# Antibody Fv mutants against BolA

The target was cell division protein BolA from Pseudomonadota.

Target sequence: MNVACENTDRMTRIRDTLRDALHTDRIDLIDDSHLHAGHAGARDGRGHFRLHIVSDDFQGLRILQRHQLVYRALDALMQTDIHALNITAHTSEEAGDGVRR

Starting Fv (heavy chain H: and light chain L:, each numbered sequentially): VH: QVQLVQSGAEVKKPGASVKVSCKAFGYTDDWHYMHWVRQAPGQGLEWVGWILPVFDVTRYAQKFQGRVTMTRDTSISTAYMELSRLRSDDTAVYYCARREIQLLGRVREYWGQGTMVTVSS VL: DIQMTQSPSSVSASVGDRVTIACQASQSYGGYFNWYQQRPGKAPQLLIYKTSTLQSGVPSRFSGSGSGTDFTLTINSLQPEDFATYYCQQDSALSVTFGGGTKLEIK

The two are predicted to dock like this:
Amino acid sequence: MNVACENTDRMTRIRDTLRDALHTDRIDLIDDSHLHAGHAGARDGRGHFRLHIVSDDFQGLRILQRHQLVYRALDALMQTDIHALNITAHTSEEAGDGVRR
Amino acid sequence: QVQLVQSGAEVKKPGASVKVSCKAFGYTDDWHYMHWVRQAPGQGLEWVGWILPVFDVTRYAQKFQGRVTMTRDTSISTAYMELSRLRSDDTAVYYCARREIQLLGRVREYWGQGTMVTVSS
Amino acid sequence: DIQMTQSPSSVSASVGDRVTIACQASQSYGGYFNWYQQRPGKAPQLLIYKTSTLQSGVPSRFSGSGSGTDFTLTINSLQPEDFATYYCQQDSALSVTFGGGTKLEIK
């Protein structure tokens, strides 16, 4: 399996885990690992990701709590696949789905 | 694995309140939603709400908003559901249920044995 | 509010038969569609989650399918232990809704 196939599998694992844990398919995940190649944190092969996730699991939670919920959902993957994760976590209302509210 | 044990049956008069407990045994944590579901005799399943124990955040079905309160005591791994201003159509078995979503979307789901609440004059 | 319309409300069938139970959501939703089995006097048990994924220990004669708002549960070659009530469920962060149930009875 080449490196490109390994990254695709990694992205799929992250996306599928979040979809199941946070009841959403509204997951925009970007692999920024190429921007951090050569950092000490990248030496173990774990990636750097940006995440925008829209889930109503976040309703009633403060921003820090939303991030904690995402990290908890990714628990094992934070050990194996993810070095750093930049999170934007919105409810569907906050993402503009309910423009007319 | 995980076992949910609920408090015993209750008989209440209209206008009273009831508080049902659900204690988790086995390997558990506070990061999983605890759901409450009821079933009136001979009827279908009806979702009452959930609590996320780690943050003490709750969500209730519209029908129960204003009459139900879900709480927890994480030190004893116990969730509670209190239903107030009881009426005869609140007579039902009340279940707690916990869903654990594991890596790759695998699911384990645990149900308590149910608590019969009877509301009668 | 999502409403789940489940049909039929009851079905009478024989061991060995194939049974299909339908469930329709009132609108699309961000979440999962599940099936539960409930035997008399017992708590419900998760049978199928995420539309078509069998829960561990569920026999392969059970299958789920569907998309959008229309979902089905199929039981091939009914066994005596399959006579129970089946519920569909939509499962989202905002709410959970069960269908009205389908009682599967022995003919």

All structures and binding changes came from computation, not from experiment.

## Mutant 1

The predicted binding change for H:p.Phe55His/L:p.Ala93His was a large decrease. In the parent sequence, H:Phe55 in CDR-H2 lay against target Leu61, Gln65 and Gln68, and L:Ala93 in CDR-L3 against target Asp56 and Asp57. The mutant could not be placed reliably. Histidine is more polar than phenylalanine and bulkier than alanine, so either mutation may have disturbed the fit.

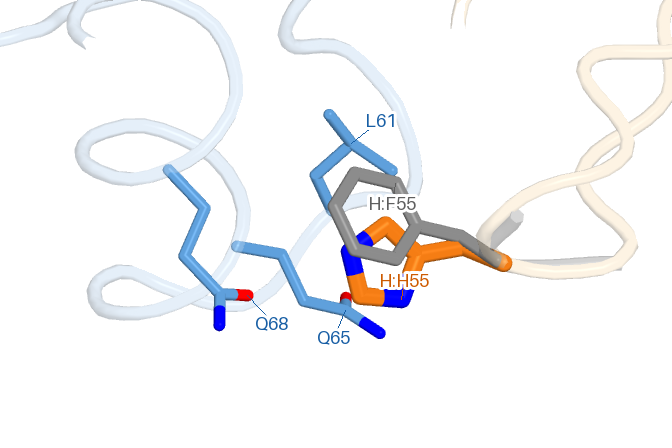
H:p.Phe55His overlaid on the parent pose, with the old side chain gray, the new one orange, and target Leu61, Gln65 and Gln68 blue. Throughout, dashed lines are the polar contacts of just the one model drawn; only those that persist from model to model count as bonds in the text.

## Mutant 2

In the presence of H:p.Pro53Ile, modelled binding appeared enhanced, and this became the parent sequence. Neither residue at this CDR-H2 position touched the target consistently. Elsewhere, H:Gln102 met target Asp20 and H:Ile101 left target Ala21. Replacing proline may have relaxed the loop, but the contacts did not explain the gain.

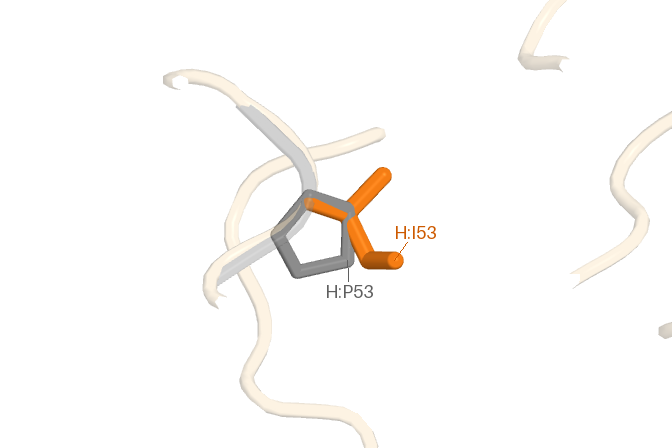
H:p.Pro53Ile, with no target residue near enough to show.

## Mutant 3

With H:p.Phe55Ser on the binder, computed affinity decreased relative to the parent sequence. Serine still touched target Leu61 but no longer reached Gln65 or Gln68. The pose shifted, separating H:Val57 from target Leu61 and bringing H:Tyr33 to target Ala21 and His23. The new contacts apparently could not replace the broad nonpolar face of the ring.

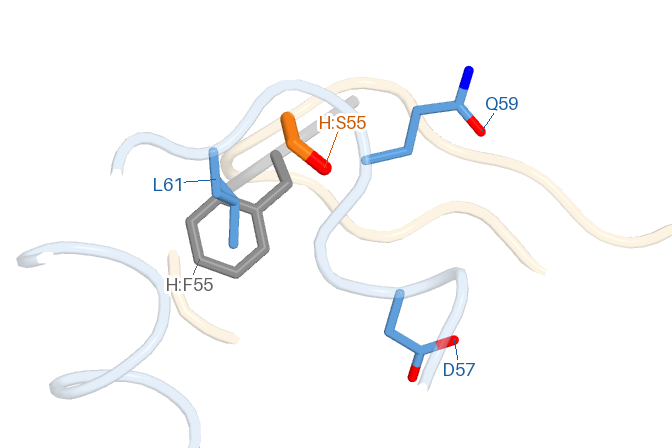
H:p.Phe55Ser near target Asp57, Gln59 and Leu61, with the parent overlaid on the new pose.

## Mutant 4

After L:p.Tyr32Ile, predicted affinity was about the same, and the parent sequence was kept. The CDR-L1 tyrosine had hydrogen-bonded to target Asp20 and to the backbone of Arg19 and Asp20, while isoleucine retained only the packing on target His23. Those bonds were perhaps dispensable, or offset by new ones from H:Tyr33 to target Asp57 and H:Gln102 to target Asp75.

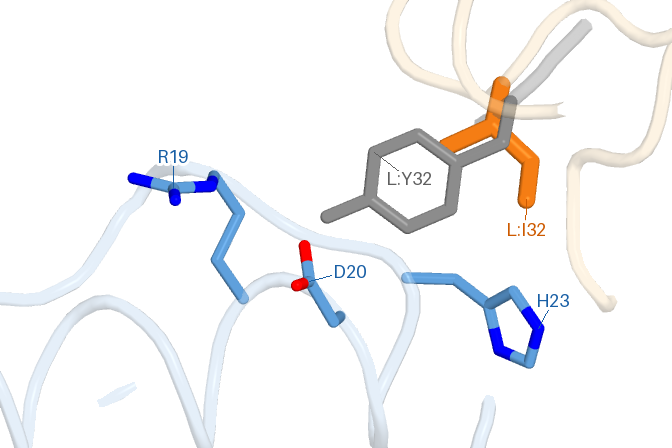
L:p.Tyr32Ile beside target Arg19, Asp20 and His23.

## Mutant 5

The H:p.Asp29Lys/H:p.Tyr33His mutant's engagement with the target was predicted to fade sharply. In CDR-H1, H:Asp29 had formed a salt bridge with target Arg72, while H:Tyr33 only grazed target Asp57. No dependable pose emerged. Repulsion between lysine and target Arg72 was plausible, but could not be separated from the effect of the histidine.

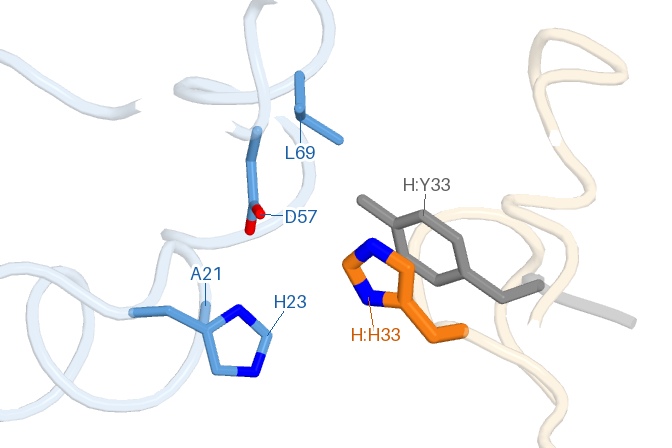
H:p.Tyr33His with target Ala21, His23, Asp57 and Leu69.

## Mutant 6

For the H:p.Trp31Tyr/H:p.Arg59Thr mutant, the modelled interface bound far worse. H:Trp31 in CDR-H1 had spanned Gln68, Leu69 and Arg72 on a target helix, whereas tyrosine reached only Arg72. In CDR-H2, threonine lost the arginine's contact with target Gln59. Both shorter side chains gave up packing, so either may have contributed.

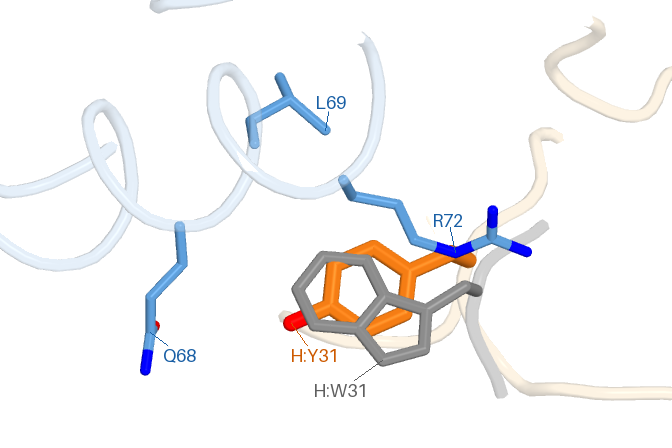
H:p.Trp31Tyr beside target Gln68, Leu69 and Arg72.

## Mutant 7

For H:p.Trp31Asn, the computed change in binding was a steep drop. With the indole that had covered target Gln68, Leu69 and Arg72 gone, the binder's placement became uncertain. This mutation isolated the position, suggesting that the helix needed a large, flat partner that a small amide could not supply.

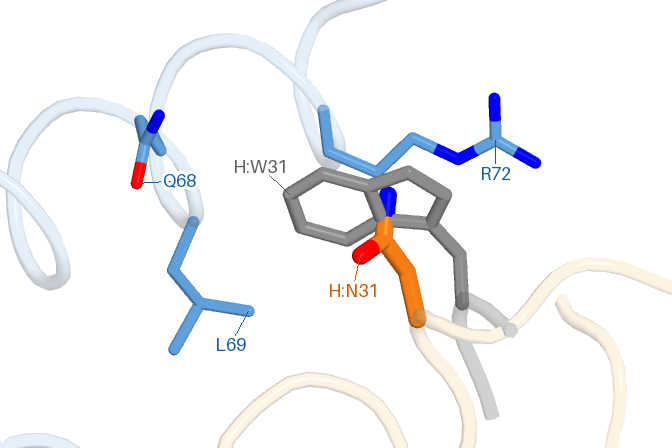
H:p.Trp31Asn overlaid on the parent pose, near target Gln68, Leu69 and Arg72.

## Mutant 8

With H:p.His32Tyr/L:p.Tyr32Arg present, predicted binding appeared greatly enhanced, and both mutations entered the parent sequence. L:Arg32 gave up the tyrosine's contacts with target Asp20, kept those with His23 and the Arg19 backbone, and added a hydrogen bond to the Leu22 backbone. Arginine may suit the exposed carbonyls where this target helix ends. H:Leu103 also settled onto target Asp20 and Ala21. Neither H:His32 nor H:Tyr32 made a lasting target contact, but an indirect contribution remained possible.

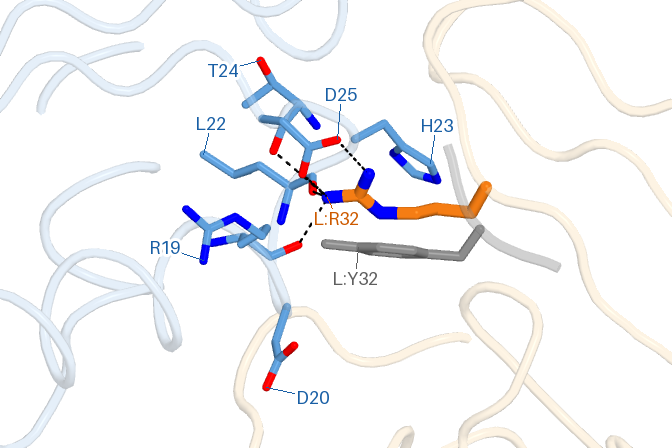
L:p.Tyr32Arg among target Arg19, Asp20, Leu22 and His23.

## Mutant 9

With H:p.Phe55Asp/L:p.Ser92Leu on the binder, expected affinity fell far below that of the parent sequence. The complex could not be modelled with confidence. L:Ser92 had only brushed target His23, whereas H:Phe55 had covered target Leu61, Gln65 and Gln68. A charge in place of that ring was the likelier cause, given mutant 3, although the leucine was not tested alone.

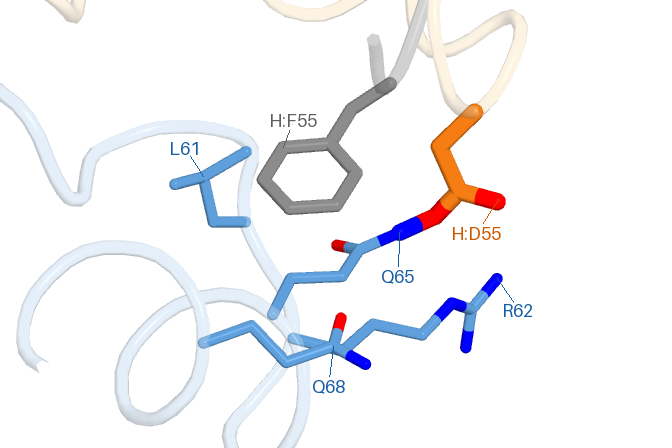
H:p.Phe55Asp with target Leu61, Arg62, Gln65 and Gln68.

## Mutant 10

After L:p.Ser28Ala/L:p.Ala93Pro, computed affinity was essentially unchanged, and neither mutation was kept. The CDR-L1 position had no stable target contact before or after. Proline rested on target His23, Asp56 and Asp57 as alanine had, suggesting room for another compact, uncharged residue.

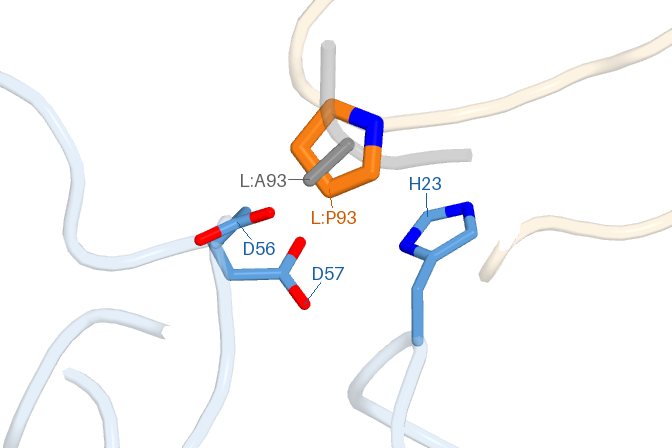
L:p.Ala93Pro against target His23, Asp56 and Asp57.

## Mutant 11

The H:p.Asp29Asn mutant's engagement was predicted to remain roughly steady, and the parent sequence stood. The salt bridge to target Arg72 dwindled to a glancing contact. It therefore seemed to contribute little, as is common when water competes for both charges.

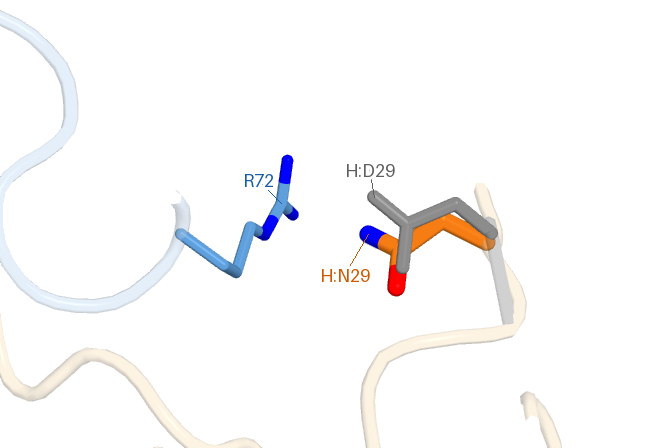
H:p.Asp29Asn beside target Arg72.

## Mutant 12

For the H:p.Ile101Leu/L:p.Ala93Lys mutant, the interface was predicted to bind worse. In CDR-H3, leucine kept the contact with target Leu69 and added Arg72. Lysine lost the packing on target Asp56 and formed no salt bridge despite the nearby acids, while H:Leu103 left target Asp20 and Ala21. Lysine may have been too long, but neither mutation was isolated.

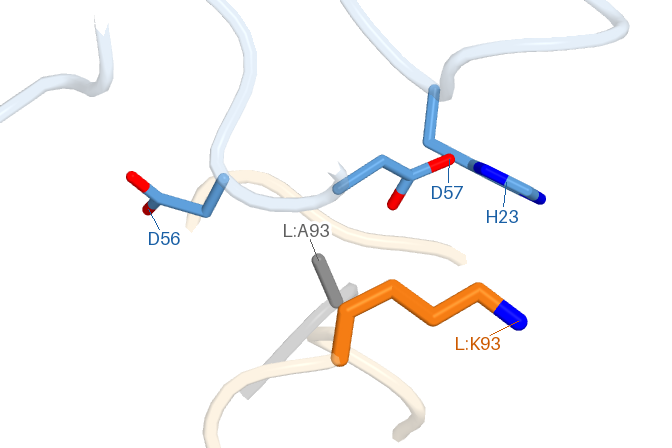
L:p.Ala93Lys near target His23, Asp56 and Asp57.

## Mutant 13

The predicted binding change for H:p.Gln102Lys/L:p.Thr53Asn was negligible, and the pair was not carried forward. In CDR-H3, lysine replaced a hydrogen bond to target Asp75 with a salt bridge, but also approached the positive target Arg72. Attraction and repulsion may have cancelled. Neither L:Thr53 nor L:Asn53 held a target contact.

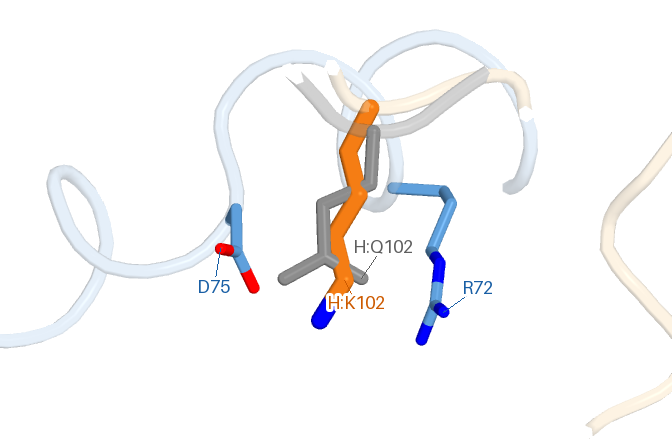
H:p.Gln102Lys with target Arg72 and Asp75.

## Mutant 14

In the presence of H:p.Trp31Asp/L:p.Arg32Asn, modelled binding appeared greatly diminished. H:Asp31 took over the salt bridge to target Arg72 from H:Asp29 but lost the tryptophan's packing on target Gln68. L:Asn32 bonded to the target Asp20 backbone instead of reaching Arg19, Leu22 and His23. Losing the indole probably mattered, given mutant 7, though both mutations could have contributed.

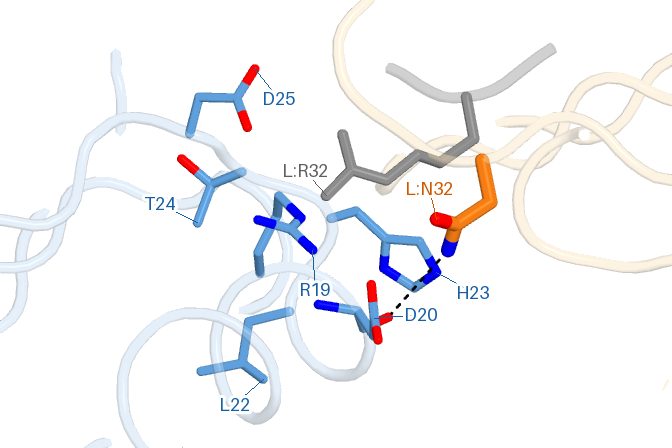
L:p.Arg32Asn near target Arg19, Asp20, Leu22 and His23.

## Mutant 15

With H:p.Arg59His/L:p.Arg32Asp on the binder, computed affinity decreased relative to the parent sequence. Histidine lost only a faint contact with target Gln59. Aspartate, unable to donate hydrogen bonds like arginine, lost those to the backbone of target Arg19 and Leu22 and scarcely reached His23. This pointed to the light-chain mutation without isolating it.

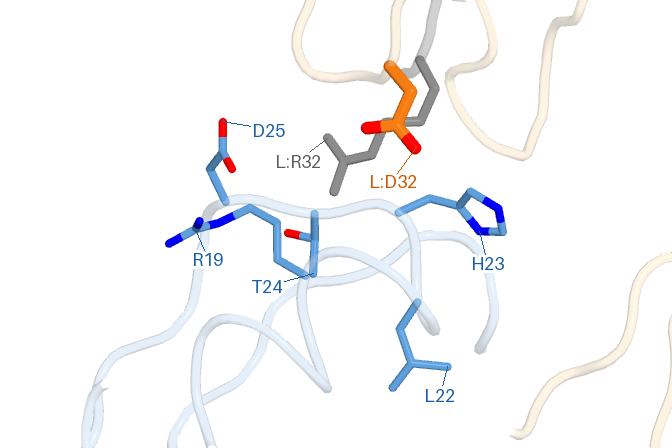
L:p.Arg32Asp near target Arg19, Leu22 and His23.

## Best design and what BolA favored

Mutant 8, carrying H:p.His32Tyr/H:p.Pro53Ile/L:p.Tyr32Arg, ranked highest. It had a confidently modelled interface and was predicted to bind far better than the start.

Final sequence: VH: QVQLVQSGAEVKKPGASVKVSCKAFGYTDDWYYMHWVRQAPGQGLEWVGWILIVFDVTRYAQKFQGRVTMTRDTSISTAYMELSRLRSDDTAVYYCARREIQLLGRVREYWGQGTMVTVSS VL: DIQMTQSPSSVSASVGDRVTIACQASQSYGGRFNWYQQRPGKAPQLLIYKTSTLQSGVPSRFSGSGSGTDFTLTINSLQPEDFATYYCQQDSALSVTFGGGTKLEIK

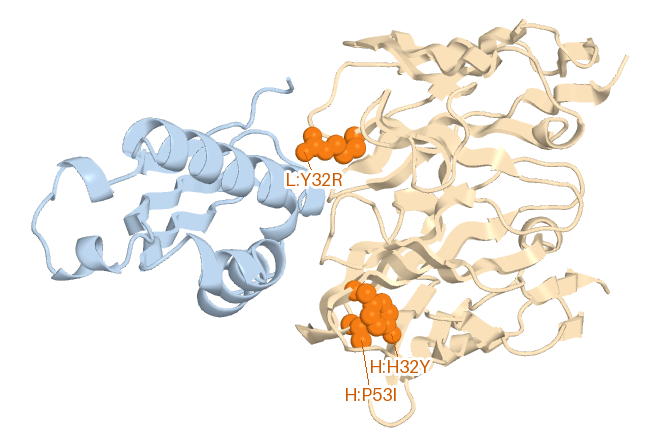
The final complex, with the target pale blue, the binder pale orange and side chains that differ from the start as orange spheres.

The predictions favored two large aromatic anchors: H:Trp31 on target Gln68 and Arg72, and H:Phe55 on target Leu61, Gln65 and Gln68. They also favored a long hydrogen-bond donor, L:Arg32, at the backbone of target Arg19 and Leu22, although its gain came jointly with H:Tyr32. H:Ile53 was preferred over proline despite making no steady contact.

Compact residues fitted at L:93, and neutralizing H:Asp29 or placing lysine at H:102 seemed to matter little. The predictions argued most strongly against smaller or more polar replacements for either aromatic anchor. On the weaker evidence of paired mutations, they also discouraged lysine at H:29 or L:93 and short polar or acidic residues at L:32.